The target is a short chain dehydrogenase from Acidimicrobiales, possibly a single domain of it. The site is a mostly helical surface with neighbouring loops, and the binder is a nanobody. All structures and binding outcomes here are computational estimates, and none has been measured.

Target sequence: MRIDLKSVWLCMKYEIMQMLRQGGGSIVNTASIAGLVGLTGSSPYVAAKHGVVGLTKTAALEYAKLGVRVNAVCPGVFDTPLLDRILGNTPERKEMYLDAQPIGRLGEPEELAEAVVWLCSDAASFVTGQSMPVDGGYVAQ

Starting nanobody: QVQLVESGGGLVQVGGSLRLSCVVSGSISSDGLMGWYRQAPGKRREMVADILGTDLTDYAGSVKGRFTISRDNAKKTSYLQMNNVKPEDTGVYYCRLAQRNHYWGQGTQVTVSS

Residues are numbered sequentially along each chain, not by an antibody scheme. The target presents Trp9, Lys13, Tyr14, Ile16, Met17, Leu20 and Arg21 on one helical stretch, with Glu62, Tyr63 and the loop residue Leu66 nearby. Every swap is made in the nanobody, and each candidate is compared with the baseline, the best design so far.

## Candidate 1

What do p.Ser29Asn and p.Asp31His do in CDR1?

Result: The pair is computed to be favorable and becomes the baseline. Asp31 sat close to the target's Glu62, acid beside acid. His31 still packs against Glu62 and Tyr63 and keeps the backbone hydrogen bond to Tyr63, so relief of repulsion is a plausible reason. Asn29 rests on the target's Leu66 as serine did, and the binder's Leu52 gains contact with Tyr63. Neither swap is tested alone.

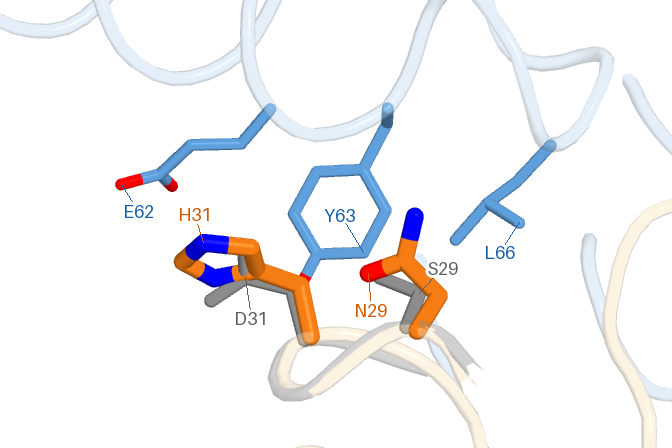
Swaps p.Asp31His and p.Ser29Asn, with old side chains gray and new ones orange, beside the target's Glu62, Tyr63 and Leu66 in blue. These views use one predicted model apiece and draw its polar contacts as dashes; some don't hold up in repeat predictions, and the text doesn't count them.

## Candidate 2

How does the design respond to p.His31Gly and p.Leu33Ala in CDR1, with p.Ala98Arg in CDR3?

Result: They are predicted to destabilize the complex greatly. No reliable pose emerges, so only the old contacts can guide us. Shrinking His31 and Leu33 removes side chains that covered the target's Glu62, Tyr63, Met17, Leu20 and Arg21, while arginine may crowd the spot where Ala98 grazed Leu20.

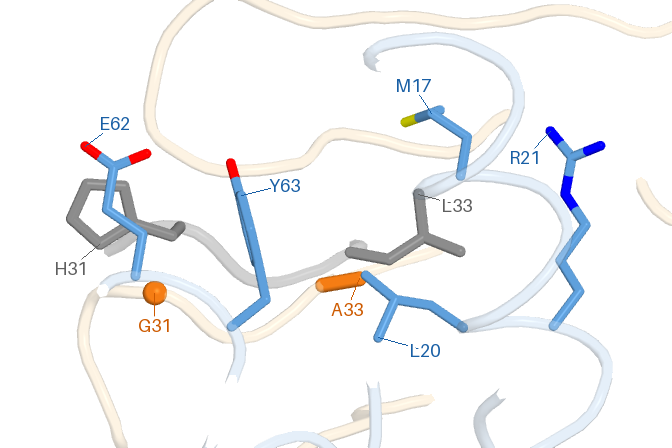
Swaps p.Leu33Ala and p.His31Gly with the target's Met17, Leu20, Arg21, Glu62 and Tyr63.

## Candidate 3

What follows from p.Asp58Pro in CDR2 and p.Arg100His in CDR3?

Result: The swaps are expected to hurt. Pro58 still meets the target's Met17 but cannot form aspartate's salt bridge with Arg21, and the binder's Leu33 also loses Arg21. Position 100 only brushes the target either way, making the lost charge pair the likelier cause.

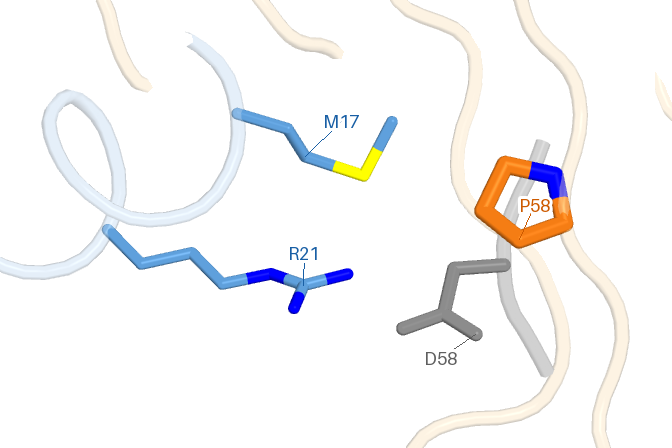
Swap p.Asp58Pro with the target's Met17 and Arg21.

## Candidate 4

What happens with the smaller residues of p.Asn29Gly and p.Asp50Ser?

Result: The combination is computed to be highly unfavorable, and its placement is uncertain. In the baseline, Asn29 lies against the target's Leu66, and Asp50 in CDR2 forms a salt bridge with Arg21. Glycine has no side chain and serine no charge, so either loss could matter.

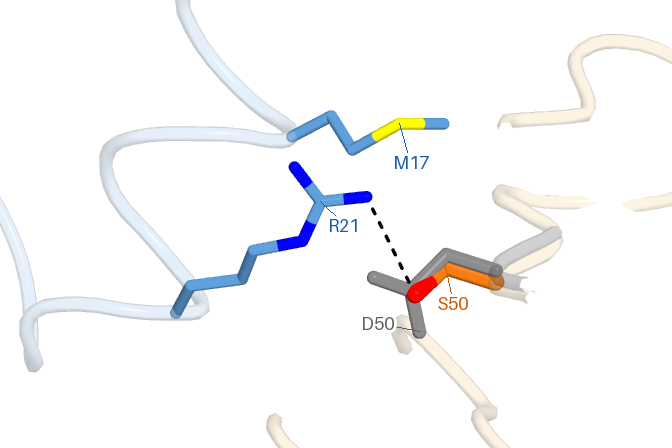
Swap p.Asp50Ser with the target's Met17 and Arg21.

## Candidate 5

How does CDR2 take p.Leu52Ala together with p.Leu56Phe?

Result: This candidate is predicted to destabilize the complex. Leu52 nestled among the target's Lys13, Ile16, Met17 and Tyr63, whereas alanine only skims Met17 and Leu20, probably leaving a gap. Phe56 keeps Lys13 and Met17 but trades Tyr14 for Trp9. The binder's His31 also loses its backbone hydrogen bond.

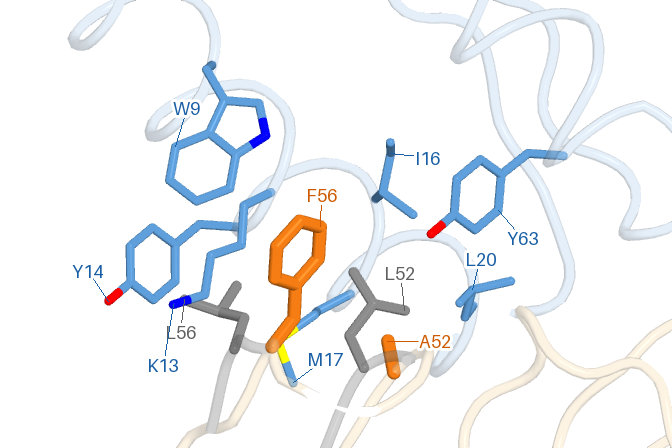
Swaps p.Leu56Phe and p.Leu52Ala with target residues including Trp9, Lys13, Tyr14, Ile16 and Met17.

## Candidate 6

What comes of p.His31Asn, p.Thr54Asp and p.Arg100Gly, one in each CDR?

Result: Predicted binding is about the same, and the baseline stays. Asn31 gives up the target's Glu62 but preserves the packing and backbone bond with Tyr63. Position 54 makes no lasting contact before or after, and position 100 remains marginal. The binder's Ala98 settles against the target's Leu20.

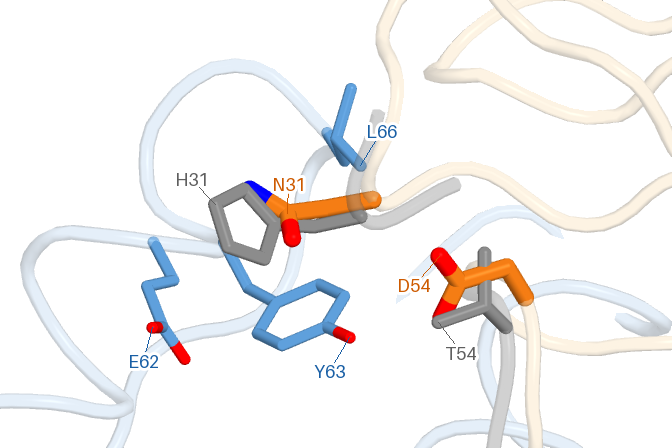
Swaps p.His31Asn and p.Thr54Asp with the target's Glu62, Tyr63 and Leu66.

## Candidate 7

Where do p.Asn29Leu, p.Leu56Ile and p.Arg96Glu take the design?

Result: Together they are computed to be unfavorable. Leu29 stays on the target's Leu66, and Ile56 adds Trp9 to leucine's contacts with Lys13, Tyr14 and Met17. In CDR3, Arg96 donated a hydrogen bond to the backbone of the target's Arg21, while Glu96 makes no stable contact. That loss may contribute, but the contacts do not settle the cause.

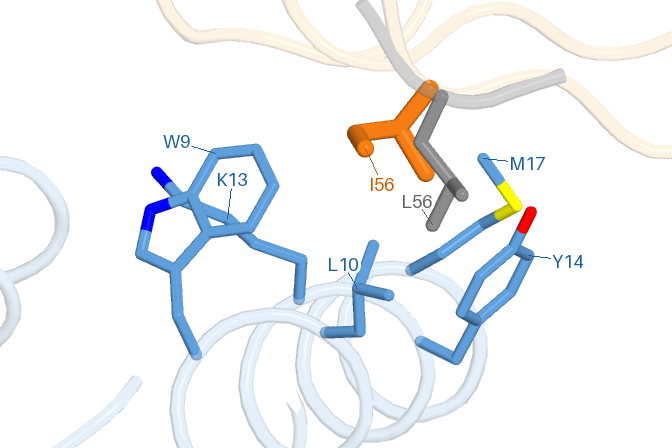
Swap p.Leu56Ile with the target's Trp9, Lys13, Tyr14 and Met17.

## Candidate 8

What if CDR2 receives p.Asp50Tyr, p.Thr57Asp and p.Asp58Gly?

Result: The trio is expected to hurt severely, and no dependable pose is found. Both acids that paired with the target's Arg21 are gone. The new one at 57, where threonine only grazed Tyr14 and Met17, apparently cannot stand in for them.

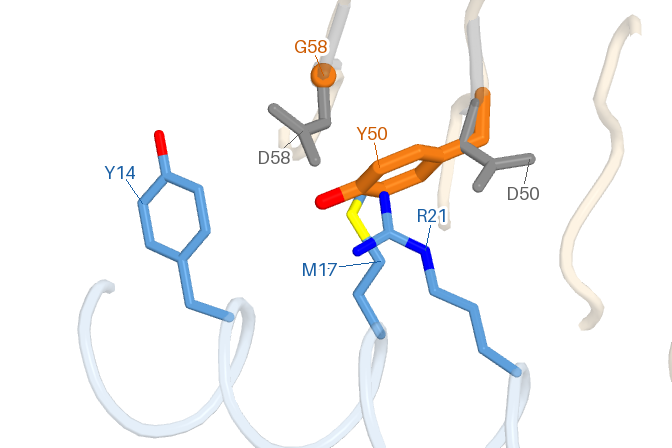
Swaps p.Asp50Tyr and p.Asp58Gly, laid onto the baseline's pose, with the target's Tyr14, Met17 and Arg21.

## Candidate 9

What is the effect of pairing p.Leu33Gly with p.Leu52Phe?

Result: A large destabilization is predicted. Gly33 no longer holds the target's Met17, Leu20 or Arg21. Phe52 lies on Met17 and Leu20 but loses Lys13, Ile16 and Tyr63, and the binder's His31 loses its backbone bond. A bigger ring at one position seems not to repay missing hydrophobic surface at another.

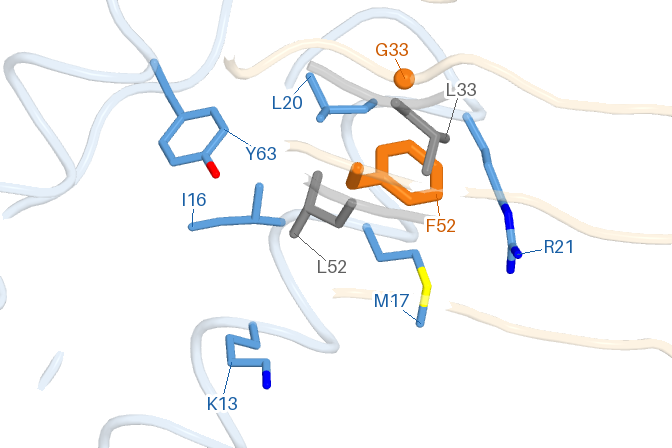
Swaps p.Leu52Phe and p.Leu33Gly with the target's Lys13, Ile16, Met17, Leu20, Arg21 and Tyr63.

## Candidate 10

How does p.His31Asn fare alongside p.Asp50Phe?

Result: The pair is computed to be strongly unfavorable, leaving no trustworthy pose. Asn31 was tolerated in candidate 6, so suspicion falls on Phe50, which puts a bulky, uncharged ring where aspartate paired with the target's Arg21.

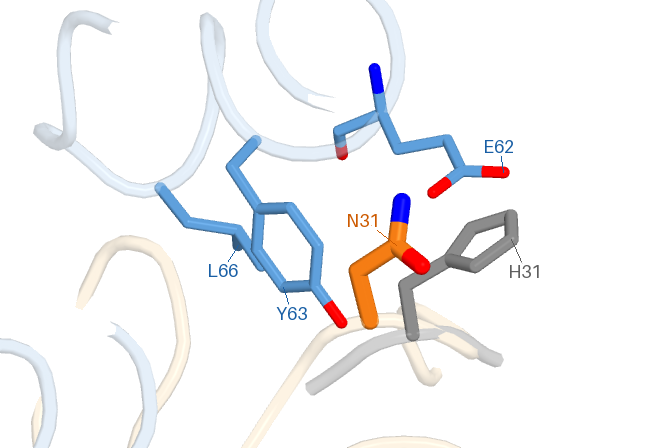
Swap p.His31Asn, laid onto the baseline's pose, with the target's Glu62, Tyr63 and Leu66.

## Candidate 11

What do p.Asn29Gly, p.Arg96His and p.Ala98Gly do together?

Result: They are expected to hurt a great deal. Gly29 lets go of the target's Leu66, His96 loses the bond to Arg21's backbone, and Gly98 only skims Leu20. The binder's Leu52 also leaves Tyr63. Its His102 shifts from the backbone of the target's Leu20 to those of Arg21 and Gly23, and its Arg100 gains a backbone bond with Leu66. These new bonds apparently fail to compensate, and the glycines may loosen the loops.

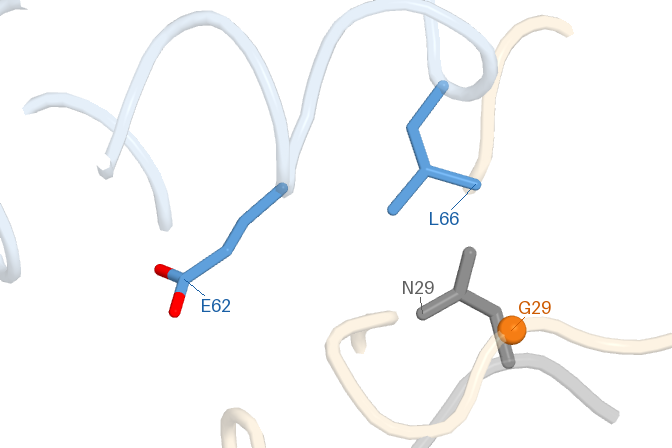
Swap p.Asn29Gly with the target's Glu62 and Leu66.

## Candidate 12

What about p.Asp55Leu and p.Thr57Asn in CDR2, with p.His102Lys in CDR3?

Result: The set is predicted to destabilize the complex. Leu55 lies more fully on the target's Trp9, and position 57 stays peripheral. Lys102, however, merely brushes Leu20, Arg21 and Gln22, without histidine's hydrogen bond to the Leu20 backbone. A long, flexible donor may replace a compact ring poorly here.

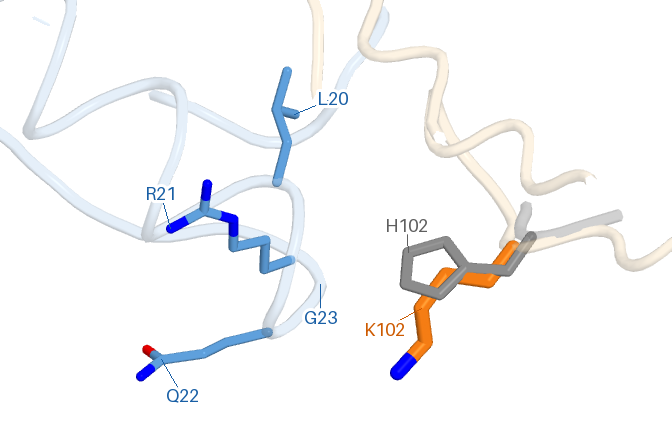
Swap p.His102Lys with the target's Leu20, Arg21, Gln22 and Gly23.

## Candidate 13

How does CDR1 respond to p.Asn29Asp, p.His31Tyr and p.Leu33Phe?

Result: The swaps are computed to be very unfavorable, with no well-defined pose. Larger rings may not fit where His31 met the target's Glu62 and Tyr63 and Leu33 met Met17, Leu20 and Arg21. Asp29 also brings charge to a position that faced hydrophobic Leu66. These possibilities cannot be separated.

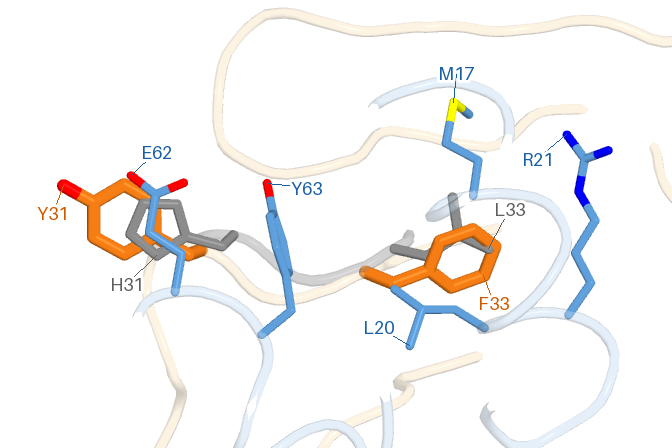
Swaps p.Leu33Phe and p.His31Tyr with the target's Met17, Leu20, Arg21, Glu62 and Tyr63.

## Candidate 14

What does CDR2 make of p.Leu52Tyr and p.Leu56Val?

Result: This pair is expected to hurt. Tyr52 keeps leucine's partners, adds the target's Leu20 and hydrogen bonds to the Lys13 backbone. Yet Val56 retains only Lys13, and the binder loses His31's bond to Tyr63, Leu33's contact with Arg21 and Asp58's with Met17. The ring may gain its contacts by displacing its neighbours.

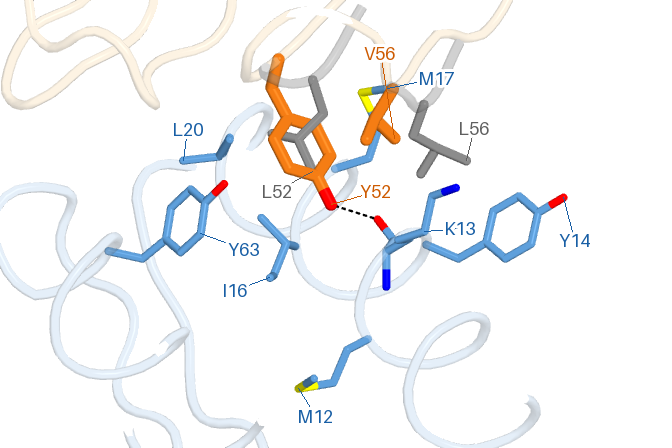
Swaps p.Leu52Tyr and p.Leu56Val with target residues including Lys13, Ile16, Met17, Leu20 and Tyr63.

## Candidate 15

What happens when p.His31Asn and p.Arg100Gly are the only swaps?

Result: They are computed to be roughly neutral, so the baseline stays. Asn31 again holds the target's Tyr63 without Glu62, and Gly100 is marginal, though the binder's Leu52 loses Tyr63. Comparison with candidate 6 suggests that p.Thr54Asp makes little difference.

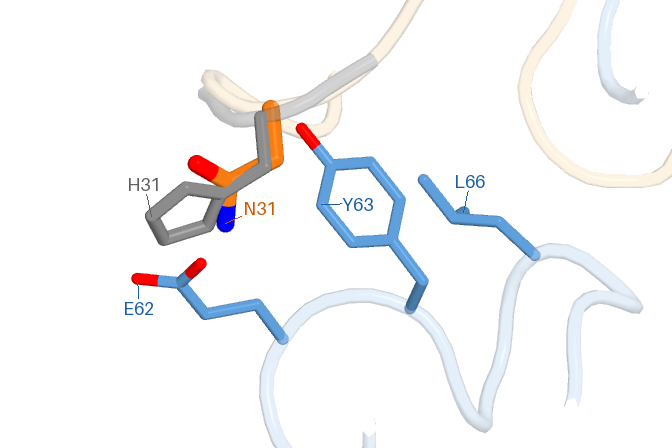
Swap p.His31Asn with the target's Glu62, Tyr63 and Leu66.

## Candidate 16

What follows from combining p.Leu56Val, p.Asp58Glu and p.Arg100Gly?

Result: The trio is predicted to stabilize the complex and becomes the baseline. Val56 trades the target's Met17 for Trp9, keeping Lys13 and Tyr14. Glu58 preserves the Met17 contact and Arg21 salt bridge, while Gly100 only grazes Leu66. The binder's Asp55 now packs on Lys13, and its Thr57 gains a backbone hydrogen bond to Tyr14.

There are costs: Leu33 loses the target's Arg21, and the binder's Arg96 sits near that like charge without its former hydrogen bond. A better-seated CDR2 may outweigh them, but no single swap can be credited.

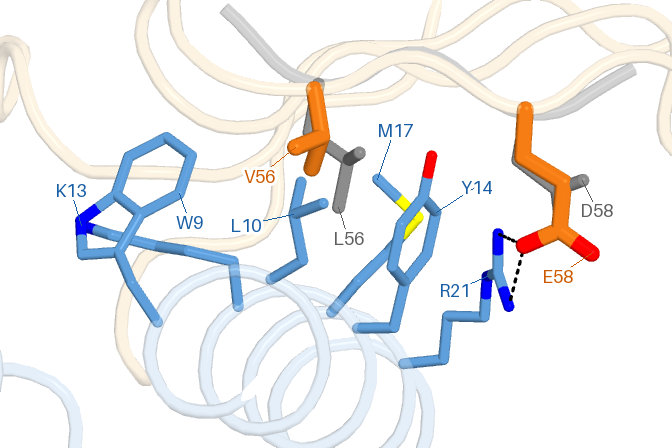
Swaps p.Leu56Val and p.Asp58Glu with the target's Trp9, Lys13, Tyr14, Met17 and Arg21.

## Candidate 17

How does this baseline take p.Val56Phe, p.Gly100Arg and p.His102Val?

Result: The swaps are computed to be unfavorable. Phe56 exchanges the target's Trp9 for Met17, and the binder's Asp55 loses Trp9 and Lys13, including a salt bridge to the lysine. Val102 gives up histidine's bond to the Leu20 backbone and its packing on Arg21. Arg100 remains marginal, so the other two swaps are likelier causes.

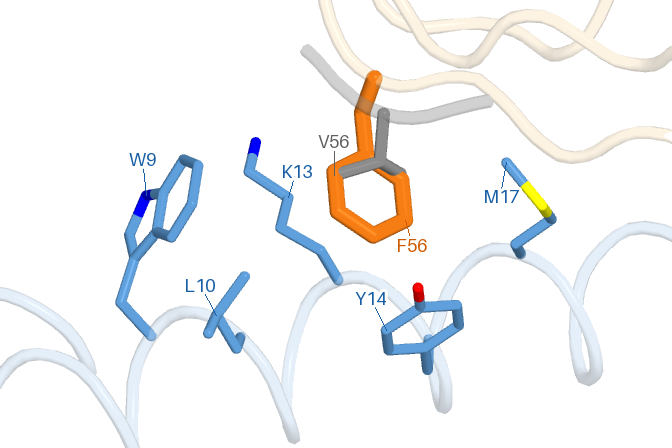
Swap p.Val56Phe with the target's Trp9, Lys13, Tyr14 and Met17.

## What the target wants

Candidate 16 is the best overall, carrying p.Ser29Asn, p.Asp31His, p.Leu56Val, p.Asp58Glu and p.Arg100Gly. It is predicted to bind far better than the starting design, with moderate confidence in the modelled interface.

Final nanobody: QVQLVESGGGLVQVGGSLRLSCVVSGSINSHGLMGWYRQAPGKRREMVADILGTDVTEYAGSVKGRFTISRDNAKKTSYLQMNNVKPEDTGVYYCRLAQGNHYWGQGTQVTVSS

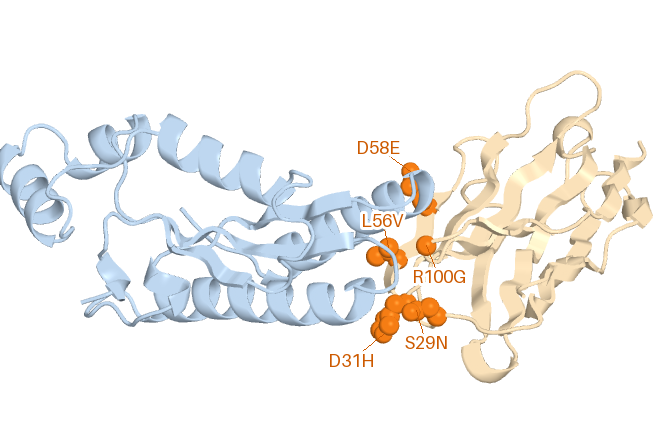
The whole final complex, target pale blue and binder pale orange, with side chains that differ from the start as orange spheres.

The predictions favor acids at binder positions 50 and 58 to pair with the target's Arg21, and leucines at 33 and 52 to cover the hydrophobic patch around Met17. Valine suits position 56 when accompanied by Leu52, Glu58 and Gly100, with Asp55 beside the target's Lys13. In CDR1, they favor Asn29 against the target's Leu66 and histidine or asparagine at 31 against Tyr63. In CDR3, they favor His102 bonding to the target's Leu20 backbone, while position 100 appears to need no side chain.

Since swaps always come in groups, the cautions are inferences. The predictions argue against an acid facing the target's Glu62, removing either acid that pairs with Arg21, glycine at binder position 29, shrinking the leucines at 33 and 52, and bulky aromatic rings at 33, 50, 52 or 56.